The binder covers a surface of the ribosomal silencing factor RsfS that runs from a leucine-bearing loop, across the exposed face of a β-sheet, to a short helical stretch rich in aromatic residues. The starting design lays two helices, joined by a loop, over this area.

Target sequence: MAAFDESIQMARTAALAADEMKGEDIVAFDVSEPLGLTDIFLIATGSSPRHVLSIAEEVEKQLYLKHGLNPREREGLEEGQWVLLDFGDIVVHIMDQDSRDFYDLERLWKDCPRTDLQLPEHPAEDAEGDGDSESDADEFEDAEGDGADDAEFEDAE

Starting binder: MEEEAEELIEAAIEFIERFIDYIEDKIENSHGFSEEQIERMIKKVLKPFLRKIDEKLEALEEKR

Predicted structure:
Amino acid sequence: MAAFDESIQMARTAALAADEMKGEDIVAFDVSEPLGLTDIFLIATGSSPRHVLSIAEEVEKQLYLKHGLNPREREGLEEGQWVLLDFGDIVVHIMDQDSRDFYDLERLWKDCPRTDLQLPEHPAEDAEGDGDSESDADEFEDAEGDGADDAEFEDAE
Amino acid sequence: MEEEAEELIEAAIEFIERFIDYIEDKIENSHGFSEEQIERMIKKVLKPFLRKIDEKLEALEEKR
């Protein structure tokens, strides 16, 4: 219970860091119930190796500054295609689009609830209603309407 | 104490089953995996979870 609440805050910190670095498709899964162990599995996407690395750097920085966390393990920093930052209670994956699509890690947790990351709406967005309604309306709210099948996220892009 | 260890073992089994199901699904829906791709999945998905189990088991031993 208490560890779960703290893990949600860690996930929100990490997600906000990724969002501030313009990461895309930022999702997190609450895996605490089926596993009873690690609490949050977070995935974000960068558009290039350099972008992936920038997201990873900011995530690590903010988790340290706000939660005193350092990764227990880092993988993939050399190439910037699929970076793992393992913080123990939260595991962060930052992937380029090709890796995100190929490995489709969300399938591991498709029956787990999404963590409410409370990311701000993109104000750059400050052009509210910039027309890409599929990027803001359908994807992170409505997918639950079907319950289990999140594959429809992809057509919202 | 022993109950907590059993829960950790059950979590490991649950995760391994999910990982196996994920692998089987990917094999059916793709060209399969190269050895490098399998190694990446093990290092980035399976190992972090198993390390967490090991750390929690070690913490339980310290409480003894």

Every structure and every effect on binding here is a computational judgement from a predicted interface, not a measurement. Each round mutates the best design so far, called the baseline.

## Round 1: A11->Q/Q37->H/K44->M

After A11->Q/Q37->H/K44->M, the binder is predicted to gain affinity over the starting design. In helix 2, M44 gives up the lysine's hydrogen bond to the backbone of target W82, but adds V83 to its packing against E75, W82 and L84. An uncharged chain plausibly suits this largely hydrophobic patch. H37 keeps target F102 and Y103, while Q11 in helix 1 only grazes the target loop. The credit cannot be divided, and all three enter the baseline.

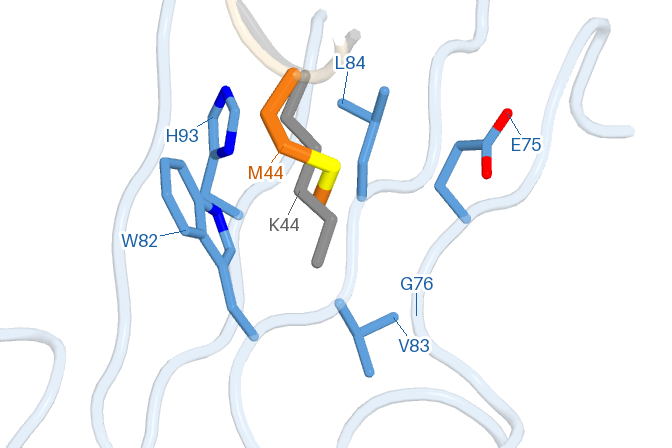
K44->M beside target E75, W82, V83 and L84, with the old side chain gray, the new one orange and target residues blue. Each close-up shows one of several predicted models, with close polar atoms joined by dashes; a bond that most other predictions lack is treated as absent in the text.

## Round 2: K26->Y

With K26->Y, predicted binding stays level with the baseline. The lysine in helix 1 hydrogen-bonds to the backbone of target F102 and packs on Y103. Tyrosine simply rests against F102, and binder F33 loses its contacts there, so the new ring may only replace existing packing. K26 stays.

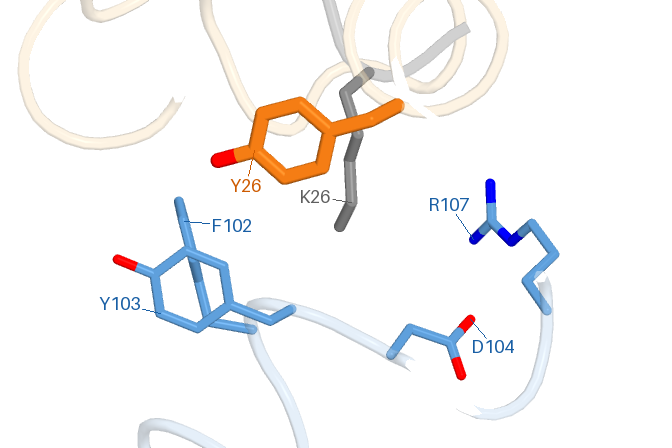
K26->Y near target F102, Y103 and R107.

## Round 3: P48->R/F49->Y/K52->M

The predicted consequence of P48->R/F49->Y/K52->M is much weaker binding. In the baseline, these helix 2 residues face target L84, D86 and L37, with K52 forming a salt bridge to D86. The variant cannot be placed on the target reliably, so contacts cannot identify the cause. It is dropped.

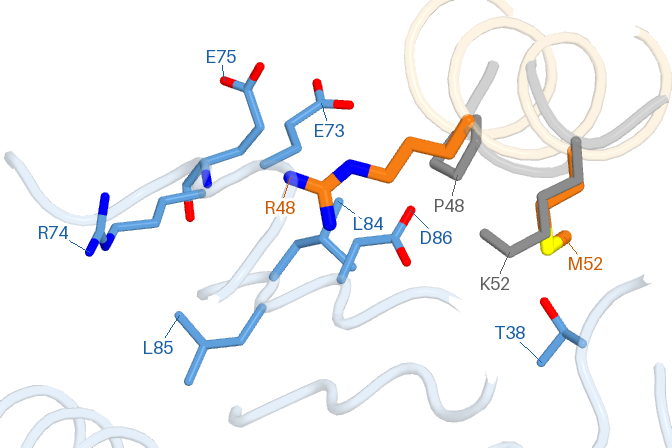
K52->M and P48->R laid onto the baseline pose, near target T38, L84 and D86.

## Round 4: R18->I/M44->F

After R18->I/M44->F, the binder is expected to match the baseline in affinity. Isoleucine in helix 1 touches target L108, as arginine does. F44 covers the methionine's patch around target W82 and also reaches G76, suggesting room for a ring but no clear reward. Neither mutation is kept.

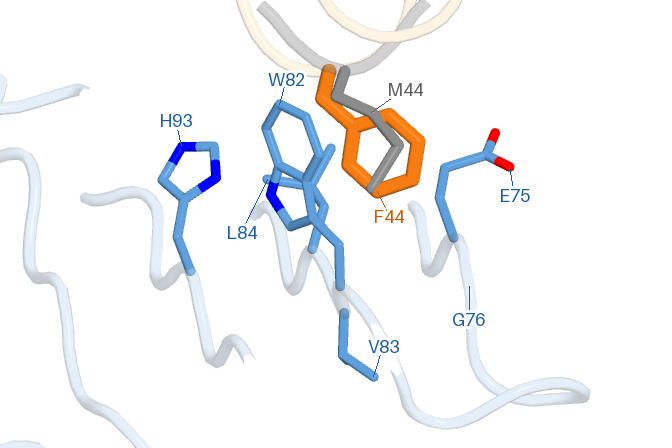
M44->F beside target E75, G76, W82 and L84.

## Round 5: K26->V/M41->W/P48->R

With K26->V/M41->W/P48->R, predicted binding deteriorates sharply. Binder M41 normally sits in helix 2 among target W82, Y103 and L105, where tryptophan might be too bulky. However, P48->R also appears in round 3, and without a trustworthy pose neither explanation can be checked. The baseline stands.

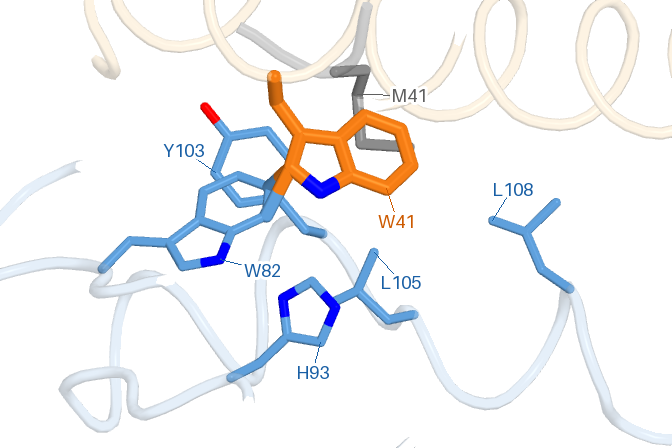
M41->W among target W82, Y103, L105 and L108.

## Round 6: Y22->F/M41->L/M44->F

The computed consequence of Y22->F/M41->L/M44->F is preserved binding. Without its hydroxyl, position 22 in helix 1 loses a hydrogen bond to the backbone of target Y103, but packs more broadly, over D104, L105, R107 and L108. L41 keeps target W82 and Y103 while losing L105, and F44 again reaches G76. These hydrophobic exchanges appear tolerated, though none is adopted.

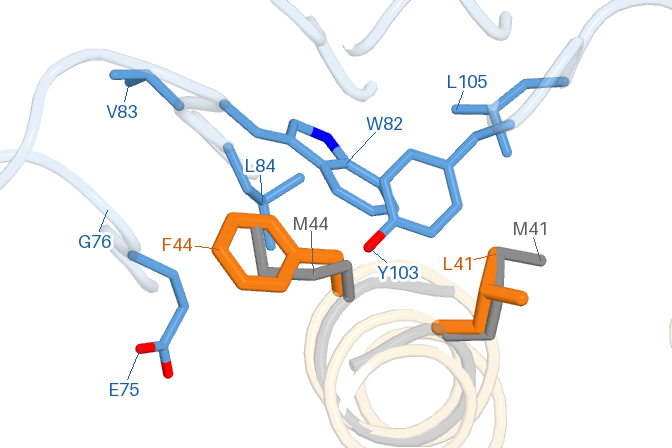
M44->F and M41->L near target W82, L84, Y103 and L105.

## Round 7: M44->V/V45->Y/P48->M

After M44->V/V45->Y/P48->M, the binder is predicted to lose much of its affinity. The original residues lie over the target's sheet at W82 and L84. Valine shortens the reach of position 44, tyrosine could crowd position 45, and losing proline may reshape helix 2. These remain guesses, since no dependable pose emerges. The set is discarded.

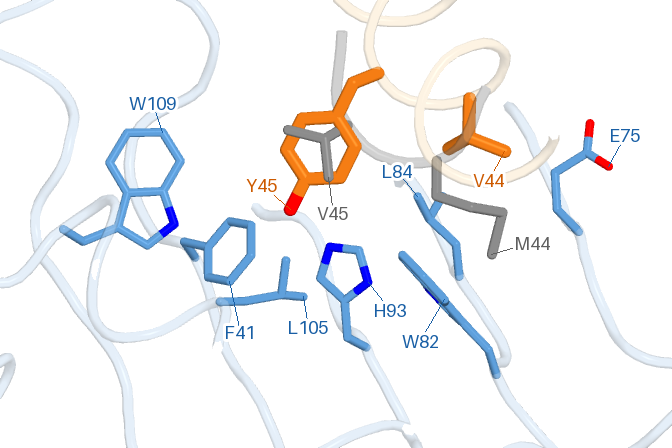
V45->Y and M44->V near target F41, W82, L84 and W109.

## Round 8: F49->Y

With F49->Y, predicted binding improves on the baseline. Phenylalanine only brushes target L37, whereas tyrosine packs on L35 and hydrogen-bonds to its backbone. The hydroxyl probably anchors the ring to an exposed polar group on this otherwise greasy loop. Binder P48 also settles onto target L84. This isolated gain makes Y49 an unlikely culprit in round 3, and it joins the baseline.

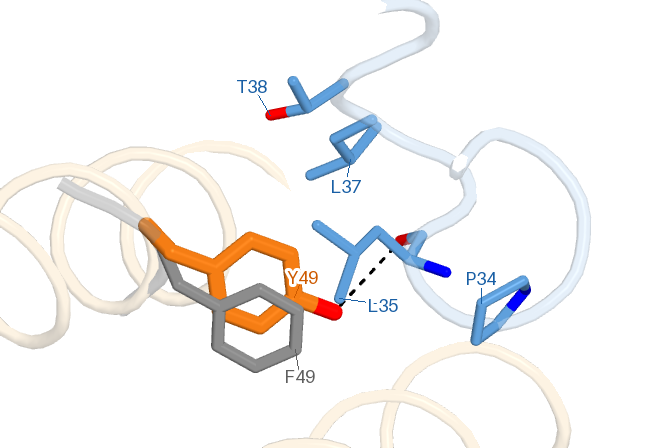
F49->Y beside target P34, L35, L37 and T38.

## Round 9: R40->E/M41->F

The modelled consequence of R40->E/M41->F is unchanged binding. Reversing the charge at position 40 in helix 2 removes a salt bridge to target E79 but keeps packing on W82 and Y103. F41 shifts from those aromatics toward target L105 and L108. The bridge seems dispensable in this combination, and the baseline remains.

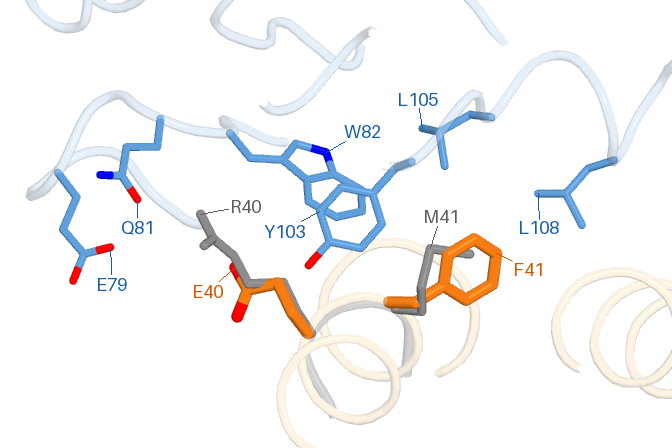
M41->F and R40->E near target E79, W82, Y103 and L108.

## Round 10: Q11->N/H37->L/P48->N

After Q11->N/H37->L/P48->N, the binder is expected to fall far below the baseline in affinity. It adopts a different pose. Position 48 leaves target L84 to hydrogen-bond with T38 and the G88 backbone, the binder's new L37 moves toward target W82 and L105, and N11 has no lasting contact. Proline may help set how helix 2 lies on the sheet, although its replacement is never tested alone. Nothing carries forward.

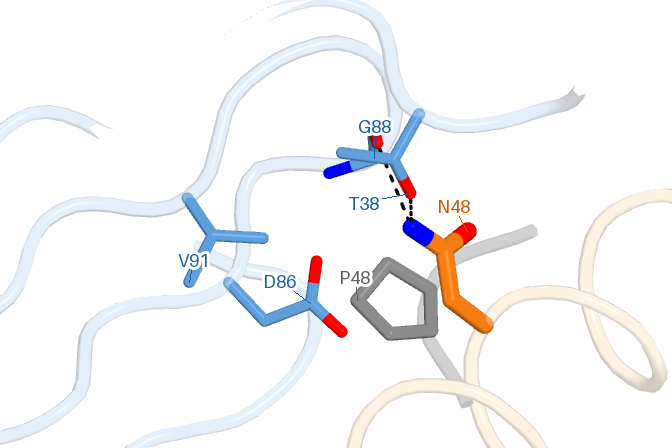
P48->N near target T38, D86 and G88, with the old binder laid onto the new pose.

## Round 11: Y22->F/K52->L

With Y22->F/K52->L, computed binding improves over the baseline. Leucine trades the lysine's salt bridge to target D86 and hydrogen bonds to T38 and G88 for packing on L37 and G88. F22 retains target R107 and L108 without the hydroxyl's bond. Covering a target leucine may be worth more than exposed polar links that compete with water. Y22->F is part of a neutral set in round 6, which points toward L52 without isolating it. Both are kept.

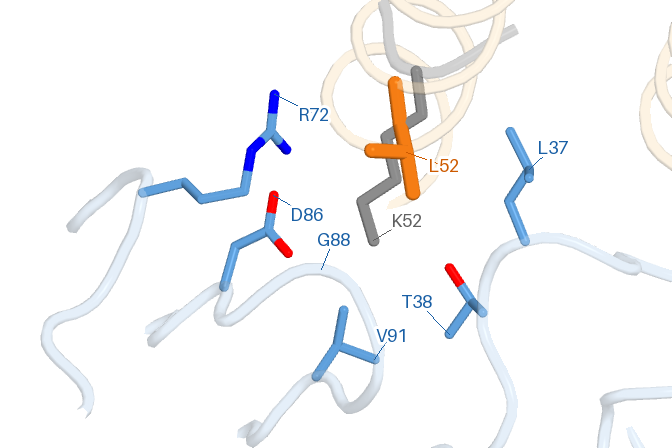
K52->L beside target L37, T38, D86 and G88.

## Round 12: D25->E/G32->N/F33->V

The predicted consequence of D25->E/G32->N/F33->V is binding about equal to the baseline's. E25 preserves the salt bridge from helix 1 to target R107. In the binder's loop, N32 makes no regular contact, and V33 loses most of the phenylalanine's packing on target F102 and Y103. New contacts from binder F22 and K26 may compensate. The variant is set aside.

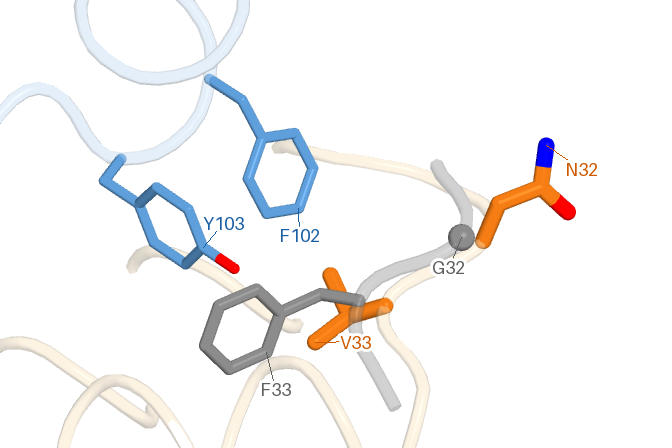
F33->V and G32->N near target F102 and Y103.

## Round 13: Y49->G/R51->H/E55->W

After Y49->G/R51->H/E55->W, the binder shows a large predicted loss in affinity. Glycine removes the ring and hydroxyl that hold target L35. Further along helix 2, H51 loses the salt bridge to target E73, and W55 exchanges the one to R72 for packing on L37. Any of these losses could matter, and the baseline is retained.

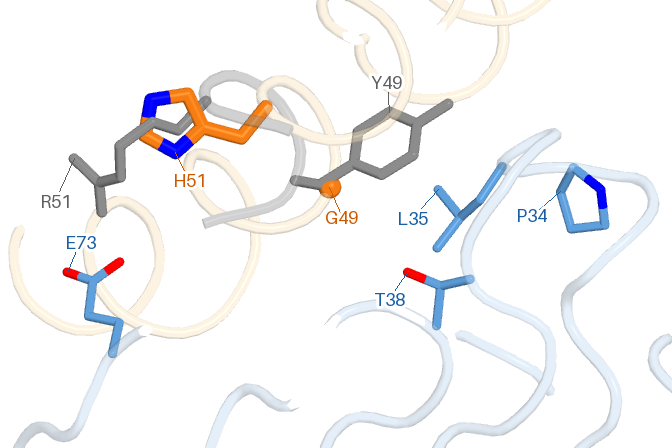
Y49->G and R51->H near target L35, T38 and E73.

## Round 14: K26->R/K43->A

With K26->R/K43->A, predicted binding holds steady. Arginine keeps the hydrogen bond to the backbone of target F102 but brings its positive charge close to R107. Alanine in helix 2 gives up the salt bridge to target E75, which suggests that this pair contributes little. Neither is adopted.

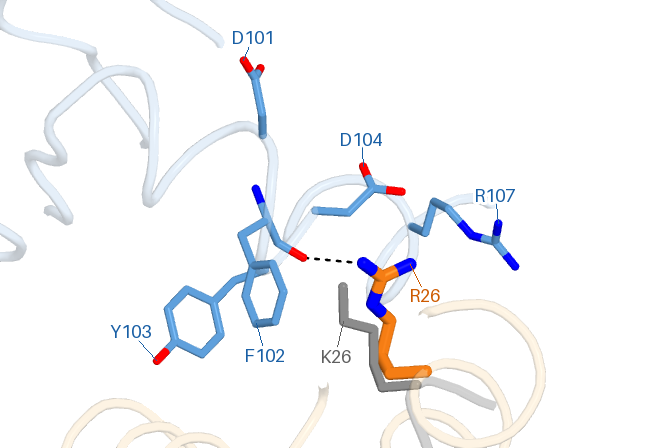
K26->R near target F102, Y103 and R107.

## Round 15: R18->Q/K26->L/S30->K

The computed consequence of R18->Q/K26->L/S30->K is stronger binding. K30 reaches from the binder's loop, where serine has no stable contact, to pack on target F102 and hydrogen-bond to the backbones of D101 and F102. It appears to take over from K26, since L26 only skims the target. Q18 keeps the bond to the backbone of target L108 while losing W109 and the D111 salt bridge. The effects cannot be separated, and all three enter the baseline.

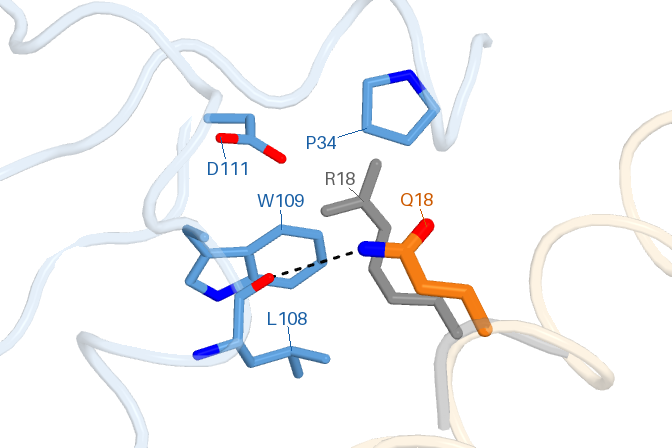
R18->Q near target L108, W109 and D111.

## Round 16: F15->S/F22->Y/L52->K

After F15->S/F22->Y/L52->K, the binder is predicted to have far less affinity than the baseline. Y22 and K52 recover their earlier polar contacts, undoing round 11. S15 in helix 1 cannot replace the ring that spans target L35 and W109, and binder Q11 and Q18 lose their hydrogen bonds. The missing ring probably adds to the cost of the reversions. The set is rejected.

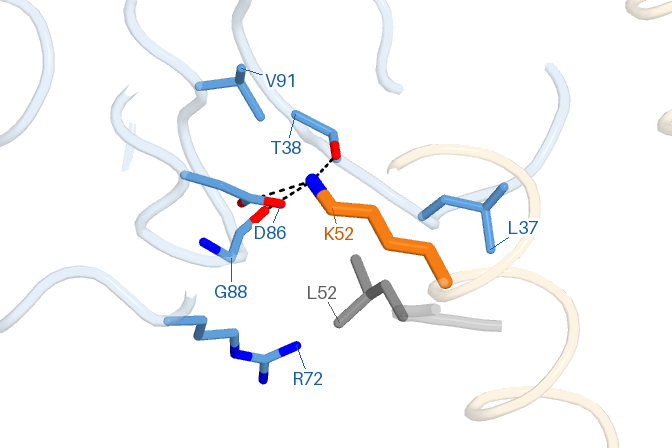
L52->K beside target L37, T38, D86 and G88.

## Round 17: E55->S

With E55->S, modelled binding deteriorates greatly. Serine still hydrogen-bonds to target R72, but the salt bridge is gone, and distant binder Q18 loses its bond to target L108. As the only mutation, it shows that this position matters, probably because glutamate's charge and reach secure the end of helix 2. E55 stays.

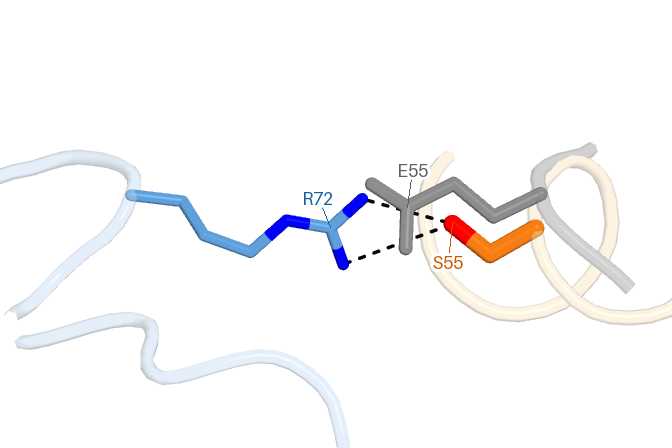
E55->S near target R72, with the old binder laid onto the new pose.

## Round 18: K43->R

The expected consequence of K43->R is preserved binding. Both side chains pack against target E75 and form a salt bridge with it, so the exchange adds nothing evident. The baseline keeps lysine.

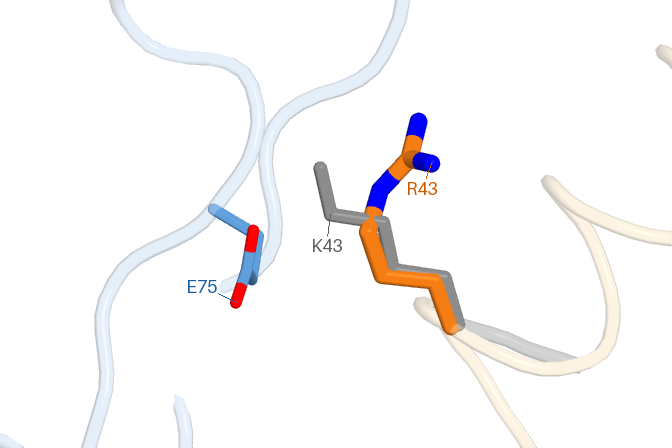
K43->R beside target E75.

## Round 19: Q11->Y/R40->E/E55->D

After Q11->Y/R40->E/E55->D, the binder suffers a steep predicted loss in affinity. Y11 hydrogen-bonds to the backbone of target V31 instead of E33, while binder F15 loses target L35 and W109, suggesting that the larger ring displaces helix 1. E40 still packs on target W82, and D55 retains the R72 salt bridge, though its shorter reach could strain the fit. The cause is unresolved, and the variant is dropped.

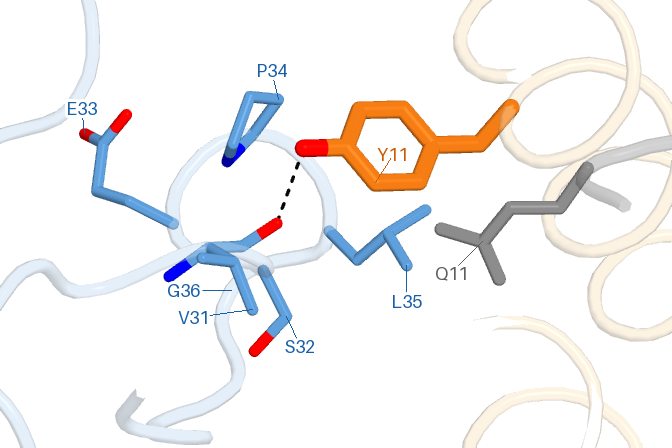
Q11->Y beside target V31, E33, P34 and L35.

## The resulting design

The best design is the baseline from round 15, which also carries the mutations of rounds 1, 8 and 11. Its interface is modelled with confidence, and its predicted binding is far better than that of the starting design.

Final binder: MEEEAEELIEQAIEFIEQFIDFIEDLIENKHGFSEEHIERMIKMVLKPYLRLIDEKLEALEEKR

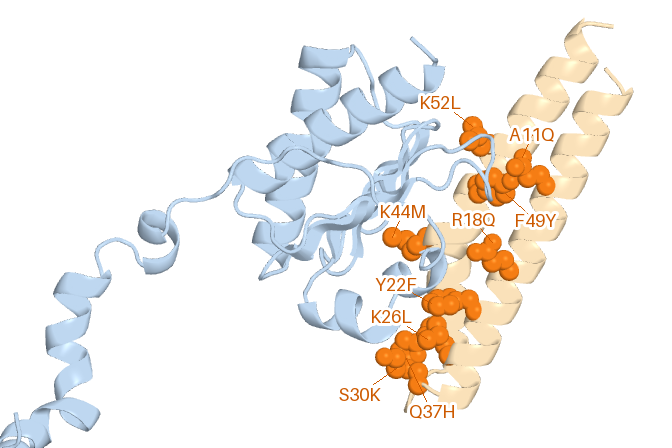
The whole final complex, with the target pale blue, the binder pale orange and side chains that differ from the start as orange spheres.

## What the target wants

The predictions favor hydrophobic cover over the target's L35 and L37 loop, from binder F15, Y49 and L52, and over W82 and L84, from methionine or phenylalanine at 44 alongside V45 and P48. At the target's helical stretch, they favor a design with F22 against L108 and K30 reaching the backbone of D101 and F102.

Single mutations give the clearest evidence: position 49 prefers tyrosine, with its backbone hydrogen bond, to phenylalanine, and position 55 prefers glutamate to serine opposite target R72. The salt bridges from binder positions 18, 40, 43 and 52 appear expendable.

The predictions argue against replacing P48, shrinking F15 or Y49, and placing very bulky rings at 11, 41 or 45, though each of these warnings rests on combined mutations.